# Side-chain substitutions in an antibody against citrate lyase acyl carrier protein

Target, a bacterial citrate lyase acyl carrier protein: MEILNNAIAGTLESSDAQVQVFPQKGELNIHVESSVMNQYGRQIKLTAENTLKQLGVTEGKLIIIDKGALECTLKARIECAVFRSCGQSETNIPWEVL

Starting antibody Fv: VH: QVQLQETGGGLVQPGASMKLSCKASGFSISEYDIYWVRQRPGQGLEWVAWIFYGGDGTDYNDKVKGRATITRDTSSNTAYLQMSSLTSEDTAVYYCARLLVTNDYWGQGTTVTVSS VL: DIVLTQTPLTLPVSPGQRATISCRASQSSDGYYSGFVQWYQQKPGQPPKLLVYWTERLGSGVPARFSGSGSGTDFTLTIHPVEPEDFATYFCQQEDDTPLTFGGGTKLEIK

Predicted complex (target, then binder):
Amino acid sequence: MEILNNAIAGTLESSDAQVQVFPQKGELNIHVESSVMNQYGRQIKLTAENTLKQLGVTEGKLIIIDKGALECTLKARIECAVFRSCGQSETNIPWEVL
Amino acid sequence: QVQLQETGGGLVQPGASMKLSCKASGFSISEYDIYWVRQRPGQGLEWVAWIFYGGDGTDYNDKVKGRATITRDTSSNTAYLQMSSLTSEDTAVYYCARLLVTNDYWGQGTTVTVSS
Amino acid sequence: DIVLTQTPLTLPVSPGQRATISCRASQSSDGYYSGFVQWYQQKPGQPPKLLVYWTERLGSGVPARFSGSGSGTDFTLTIHPVEPEDFATYFCQQEDDTPLTFGGGTKLEIK
């Protein structure tokens, strides 16, 4: 899948994460903001990378604002933001990937 | 255009301290994580330290934890590695790097030799 | 820590031949390893350079004679045909679990 448009998923509420995605050529850059960066920052980034690999996303910028999300919640927010960012996501959502 | 340049290597005595610098150009260190990776003579690569793009997240290899500090100065676009209580096992070429999963940029390295 | 064990330590080949380099990952301390490695090339006096990420994807500008494969804990870098500029040391690397670790390296030498 490719990030073709700006998109957002999730909220800034407790136990959630907000994920913003932006088109960016030539690299895949993941920014993480969390009140517990030293404890969980690398794990949050790793979860995001593994999710993007499963979606086949190799280019773009993500901004993740974590408010204590579970790993499964974070994965779902990334998937949703990526699907919303695709030019064909409204008609061609691959349910087997979800 | 993206470049990283390490300085501050040289000969140091066992038990001394060092401070290495990594000057970045062609990008802002406020936008990318910075890594320090070292290579002992004739050996493989070993991660040393890492700093998040935001500046408040750091992590260290257990071999240097407690005696290493990674910092940065965004106004000079420079990252630093400070280490104390050096031993001969710290003798290596020290690289700074901008590592994304999909691409990488490395400095040319600076050599630290710990010898009495 | 995830330990990456590379074999062989030294691989003599002639230009035009196939080179195959292996990397085996240990189990992580929490009992899980997600199964991705990167491959780096390093020439004498130079920093490392990314060749392969996510086990099998080529880095930007990397020639198609390089390929990565693997699953689970077993990974392979293949170079075919070997060109004169490919004589270097190759490292596998993982960041699926903390800390980030590298393999011990495989030196590709002219036969």

The site ran from the target's Glu27 loop along a strand bearing Asn29 and His31, across a helical face from Arg42 to Lys53, and into the Thr58 loop. Antibody residues are marked HC (heavy chain) or LC (light chain) and numbered sequentially along each chain; unmarked residues belong to the target.

All structures and binding outcomes were computed, not measured. Each mutant was made from, and compared with, the best design so far, called the working design.

## The first and second heavy-chain loops

The first mutant carried HC p.Asp56Glu, where the aspartate had only grazed Asn38. Predicted binding was essentially unchanged. The longer glutamate made the same marginal contact, and the starting sequence stayed.

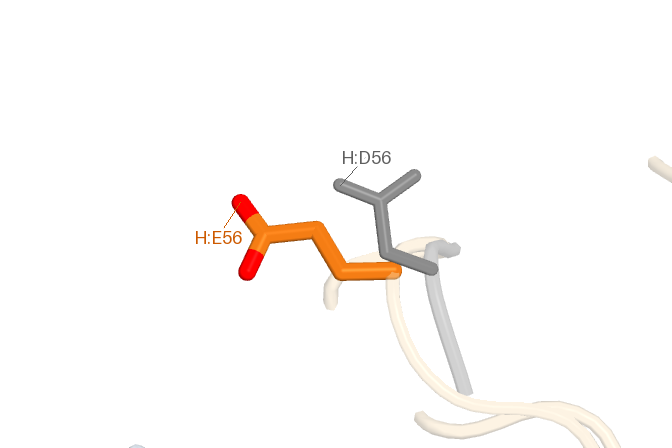
HC p.Asp56Glu, with no target residue near enough to draw; close-ups show old side chains gray, new ones orange and target residues blue. Dashes in these pictures mark polar contacts in a single prediction; the discussion ignores those that don't recur across predictions.

HC p.Asp33Asn was paired with LC p.Arg57Lys. The aspartate had formed a salt bridge with Lys45, and the arginine had rested against Thr58. The predicted outcome was a large loss of binding. No reliable pose emerged, so neither the neutralized acid nor the shortened base could be singled out.

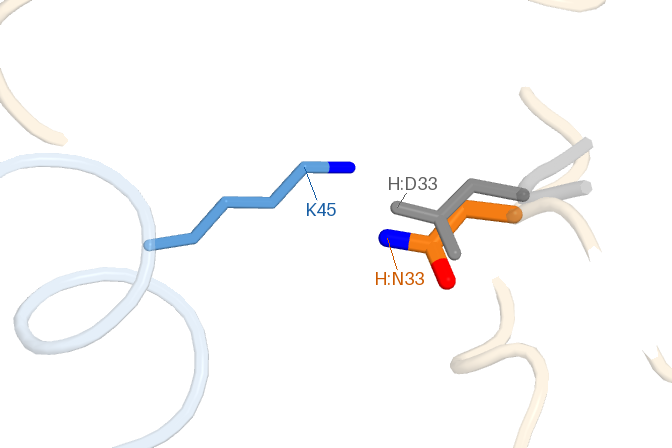
HC p.Asp33Asn near Lys45, overlaid on the earlier design's pose.

HC p.Glu31Asp shortened a residue with backbone hydrogen bonds to Asn29 and His31 and a salt bridge to Lys61. Once it was in the sequence, predicted affinity was about the same. The backbone bonds survived while the bridge disappeared, suggesting that the bridge contributed little. The substitution was set aside.

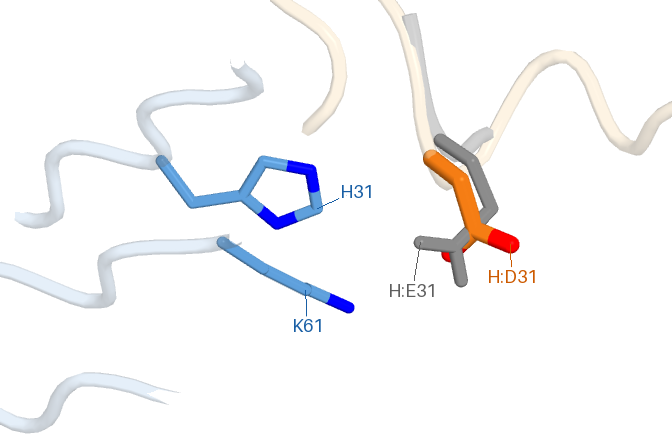
HC p.Glu31Asp beside His31 and Lys61.

## The light chain around Lys53

LC p.Ser34Gly and LC p.Arg57Tyr replaced a serine that brushed Asn50 and the arginine against Thr58. In the model, the pair left the antibody better at binding, and this became the working design. The glycine made no lasting contact, but the tyrosine packed against both Lys53 and Thr58. LC Trp54 gained hydrogen bonds to Glu49 and Lys53, while HC Asp33 lost its bridge to Lys45. An aromatic ring plausibly suited the lysine's hydrocarbon stem better than another positive charge did, although the glycine may also have helped.

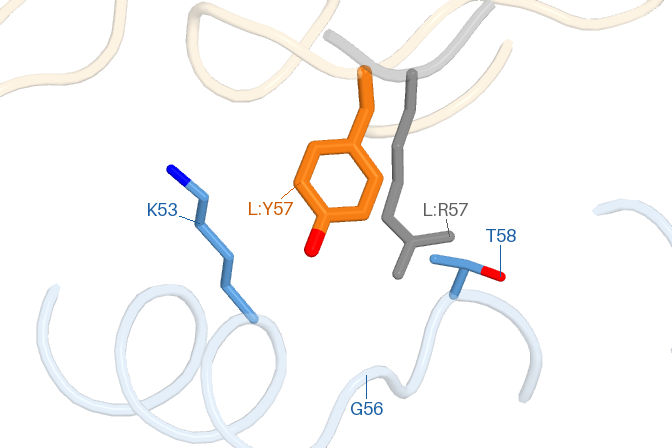
LC p.Arg57Tyr with Lys53, Gly56 and Thr58.

Next came LC p.Glu56Asp, at a glutamate that both packed and formed a salt bridge with Lys53. The computed result was that binding improved, and the substitution was kept. Aspartate preserved the bridge, and LC Asp97 gained a backbone hydrogen bond to Arg42. The shorter side chain may have held the ion pair with less flexibility to give up.

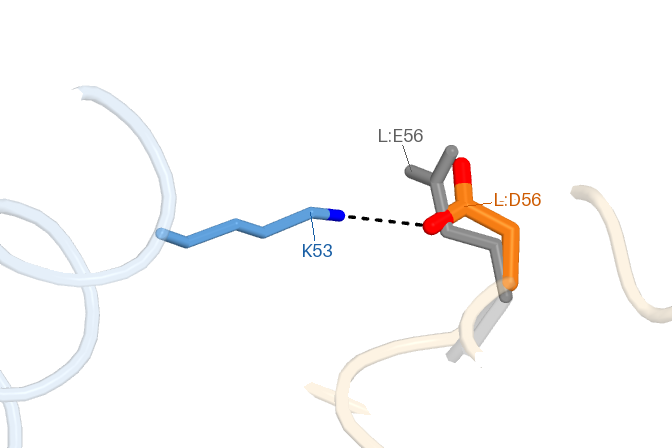
LC p.Glu56Asp beside Lys53.

## Both chains across the strand and helix

One mutant combined HC p.Tyr53Leu, HC p.Thr102Gln, LC p.Trp54Glu and LC p.Glu95Met. The tyrosine had packed on His31, the threonine had bonded to the Leu28 backbone, and the glutamate had made a backbone bond to Arg42. The tryptophan had lain against Leu28, Glu49, Leu52 and Lys53. The predicted grip loosened drastically, and no dependable pose was found. Putting an acid in place of the large ring, beside leucines and Glu49, was a likely cause, though untested alone.

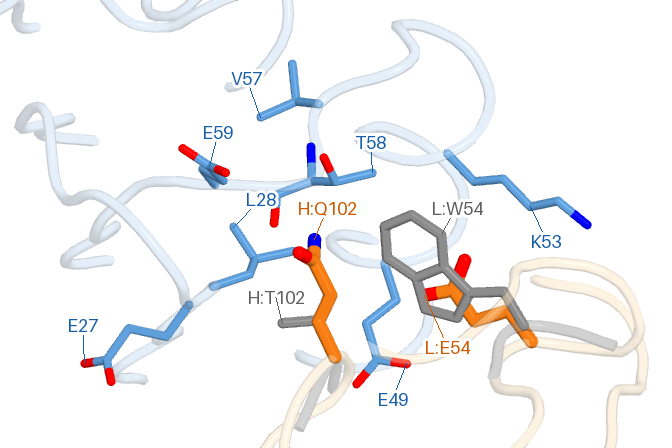
LC p.Trp54Glu and HC p.Thr102Gln near Leu28, Glu49 and Lys53, overlaid on the earlier design's pose.

HC p.Glu31Asp returned with HC p.Phe52Leu, HC p.Gly54Asn and HC p.Asn103Ser. The glutamate's backbone had bonded to His31, the phenylalanine had packed on Met37, the glycine had lacked stable contacts, and the asparagine had bonded to the Gly26 backbone. Predicted binding improved, and all four were carried forward. HC Asp31 made backbone bonds to both Asn29 and His31, while the other new residues touched little or nothing. HC Thr102 gained packing on Leu28, and LC Phe36 on Leu46. The interface may have settled more closely, but no single substitution could be credited.

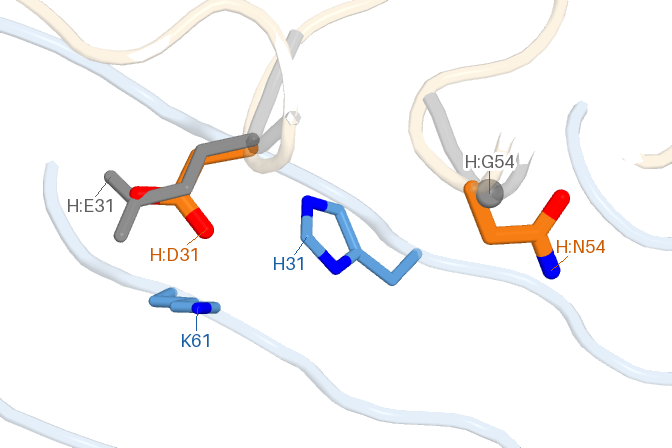
HC p.Glu31Asp and HC p.Gly54Asn, with His31 and Lys61.

HC p.Thr102Asn altered the threonine that packed on Leu28 and bonded to its backbone. The outcome was no real change in computed binding, and threonine stayed. Asparagine kept the bond, added another to the Thr58 backbone and packed on Glu27 instead. Either small polar residue apparently served.

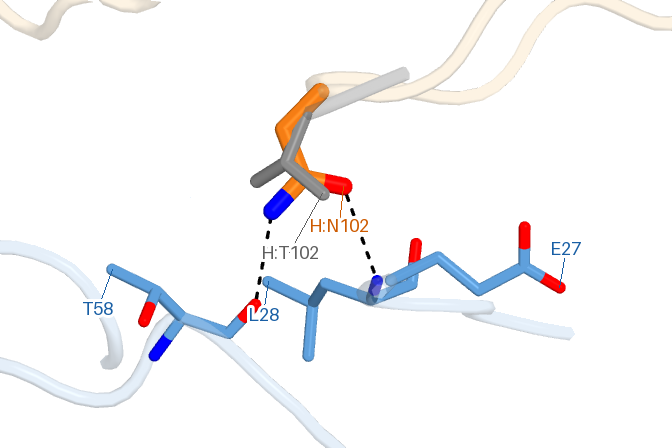
HC p.Thr102Asn among Glu27, Leu28 and Thr58.

HC p.Tyr32Ile and HC p.Val101Ile were joined by LC p.Asp56Gln and LC p.Asp96Leu. The tyrosine had bonded to Glu27 and packed on it and Asn29, and the valine had touched Glu49. LC Asp56 had bridged to Lys53, whereas LC Asp96 had skimmed Arg42 and Leu46. With these in place, predicted affinity was far lower. The pose shifted, and HC Ile101 reached Leu28 and Ile30, but the tyrosine's hydrogen bond and the Lys53 bridge were gone. Those losses probably outweighed the new packing.

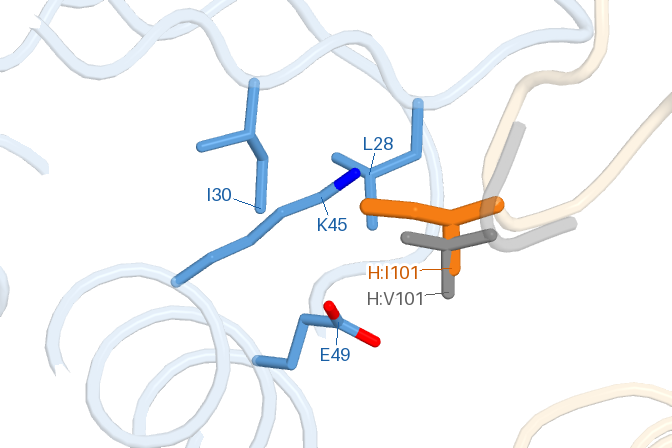
HC p.Val101Ile with Leu28, Ile30, Lys45 and Glu49.

Another mutant carried HC p.Leu100Gly, LC p.Tyr57Arg, LC p.Glu95Asp and LC p.Asp97Val. The leucine had covered Glu27 and Asn29, and the tyrosine Lys53 and Thr58. The glutamate had sat near the like-charged Glu49, and the aspartate's backbone had bonded to Arg42. In the model, this antibody bound much worse. The pose moved, glycine lost the leucine's packing, arginine kept only Thr58, and the Arg42 bond vanished, while the like charges remained neighbors. Recovering the HC Asp33 bridge to Lys45 evidently did not compensate.

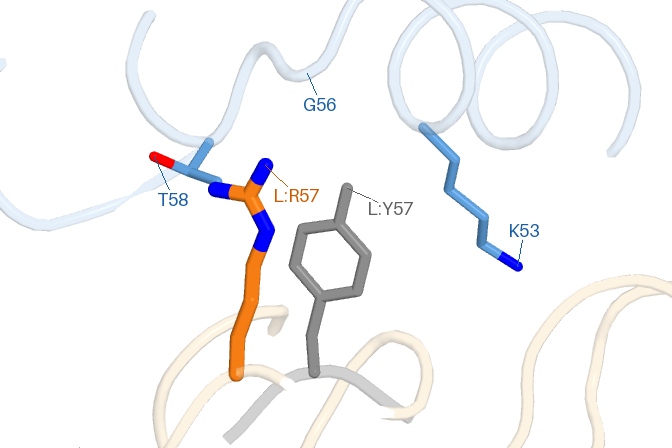
LC p.Tyr57Arg with Lys53, Gly56 and Thr58.

## His31 and the edge of the site

HC p.Tyr53Asp was combined with LC p.Pro99Ser. The tyrosine had packed on His31, and the proline had lightly touched Arg42. The prediction was that binding deteriorated. Serine made no stable contact. Aspartate bonded to His31, but the backbone bonds from HC Asp31 to His31 and from HC Thr102 to Leu28 were lost, suggesting a poor exchange.

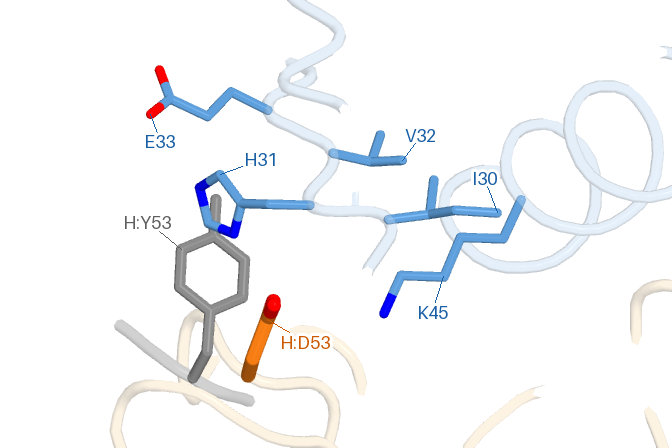
HC p.Tyr53Asp near His31, Val32 and Glu33.

HC p.Tyr53Asp was then paired with LC p.Tyr57Ala, replacing the ring on His31 and the ring on Lys53 and Thr58. The modelled grip loosened. Alanine no longer reached the target, and aspartate again bonded to His31 as HC Asp31 lost its own bond there. The repetition implicated the aspartate, although it was never tried alone.

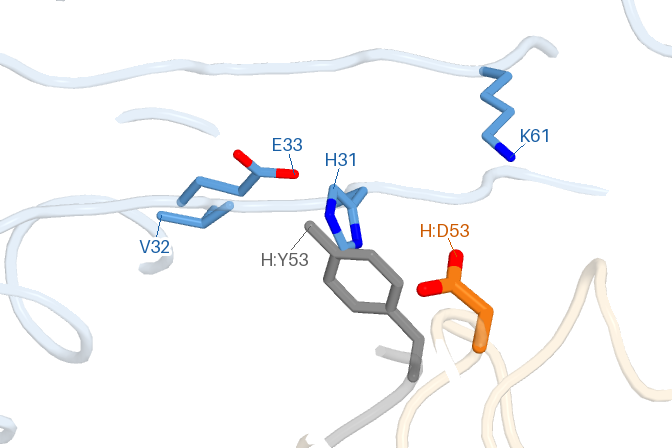
HC p.Tyr53Asp with His31, Val32, Glu33 and Lys61.

HC p.Asp59Glu lengthened a residue at the fringe of Arg42. Predicted binding was about level with the working design, which was retained. Glutamate found no steady partner, consistent with a peripheral position.

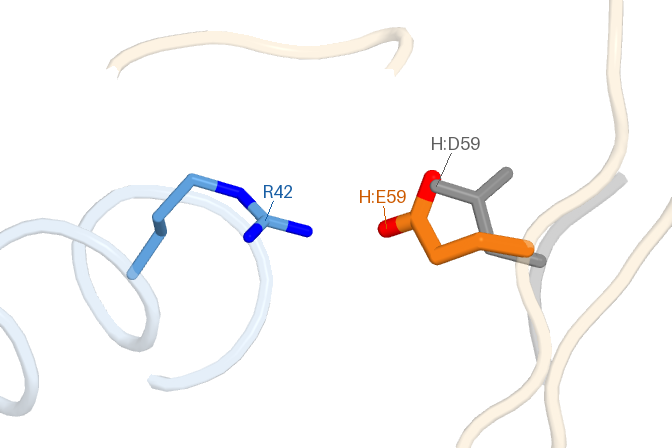
HC p.Asp59Glu near Arg42.

## Glu27 and the helical face

HC p.Arg98His replaced the arginine that formed a salt bridge with Glu27. The computed outcome was a severe loss of binding. Histidine, shorter and mostly uncharged, made no lasting contact. As the only substitution, it gave direct evidence that the model depended on this arginine, most likely for its ion pair.

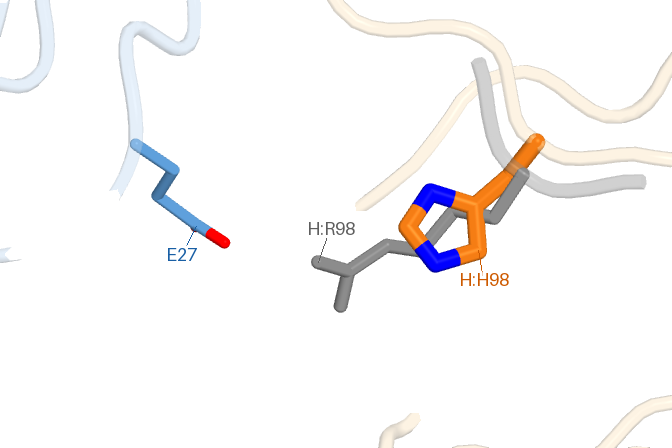
HC p.Arg98His beside Glu27.

HC p.Leu52Ile and LC p.Asp96Glu changed a leucine that grazed Met37 and an aspartate that grazed Arg42 and Leu46. Once both were present, expected affinity was much the same, and neither was adopted. Isoleucine lost touch while glutamate packed on Leu46, suggesting that both positions tolerated conservative changes.

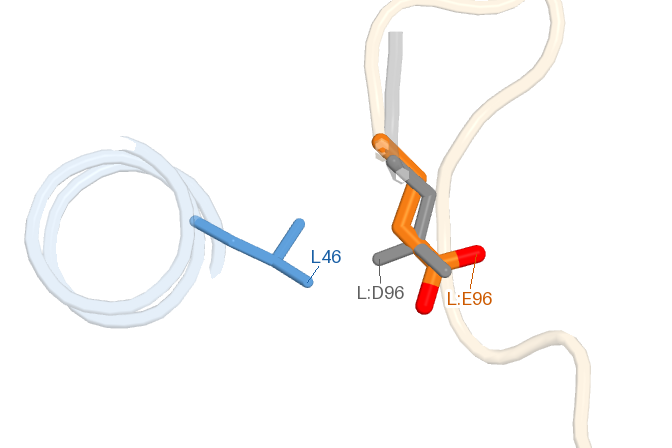
LC p.Asp96Glu beside Leu46.

LC p.Phe36Met came with LC p.Glu95Ser. The phenylalanine had spanned Leu46, Glu49, Asn50 and Lys53, and the glutamate had lain near Glu49. In the model, the pair left the antibody far worse at binding. Serine removed the like charge and made a backbone bond to Arg42, but methionine reached only Glu49 and Asn50. Losing the ring's broad coverage was the likelier cause, though the two effects were not separated.

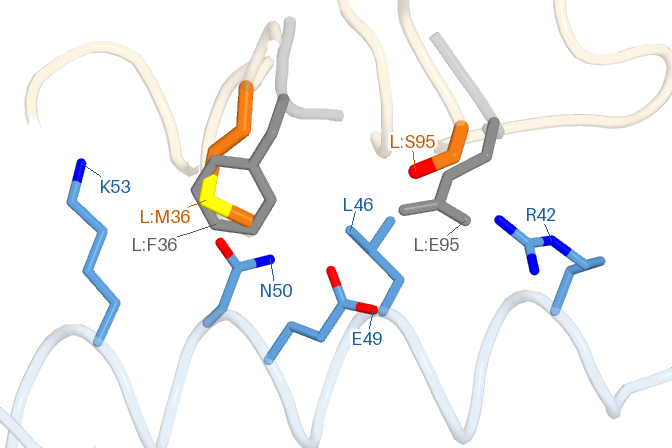
LC p.Phe36Met and LC p.Glu95Ser with Arg42, Leu46, Glu49, Asn50 and Lys53.

## The assembled interface

The best design carried HC p.Glu31Asp, p.Phe52Leu, p.Gly54Asn and p.Asn103Ser, with LC p.Ser34Gly, p.Glu56Asp and p.Arg57Tyr. It was predicted to bind far better than the starting antibody, with a confidently modelled interface.

Final sequence: VH: QVQLQETGGGLVQPGASMKLSCKASGFSISDYDIYWVRQRPGQGLEWVAWILYNGDGTDYNDKVKGRATITRDTSSNTAYLQMSSLTSEDTAVYYCARLLVTSDYWGQGTTVTVSS VL: DIVLTQTPLTLPVSPGQRATISCRASQSSDGYYGGFVQWYQQKPGQPPKLLVYWTDYLGSGVPARFSGSGSGTDFTLTIHPVEPEDFATYFCQQEDDTPLTFGGGTKLEIK

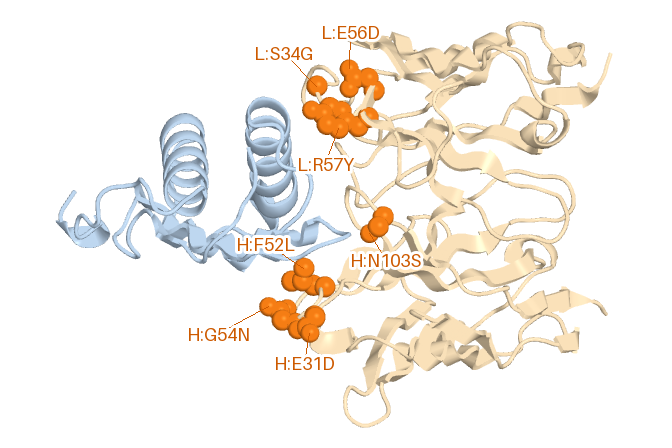
The final complex, with the target pale blue, the antibody pale orange and side chains that differ from the start as orange spheres.

The predictions favored a complementary charge at each of two anchors: arginine at HC 98 for Glu27, and aspartate at LC 56 for Lys53. Along the strand, they favored the rings of HC Tyr32 and HC Tyr53, the packing of HC Leu100, backbone bonds from HC 31, and a small polar residue at HC 102. On the helix, they favored broad aromatic side chains at LC Phe36, LC Trp54 and LC Tyr57.

Conservative changes at peripheral positions made little predicted difference, and the bridges to Lys45 and Lys61 appeared dispensable. The changes to avoid were removing either anchoring charge or trading those rings for smaller or acidic side chains, although only the HC Arg98 replacement was tested in isolation.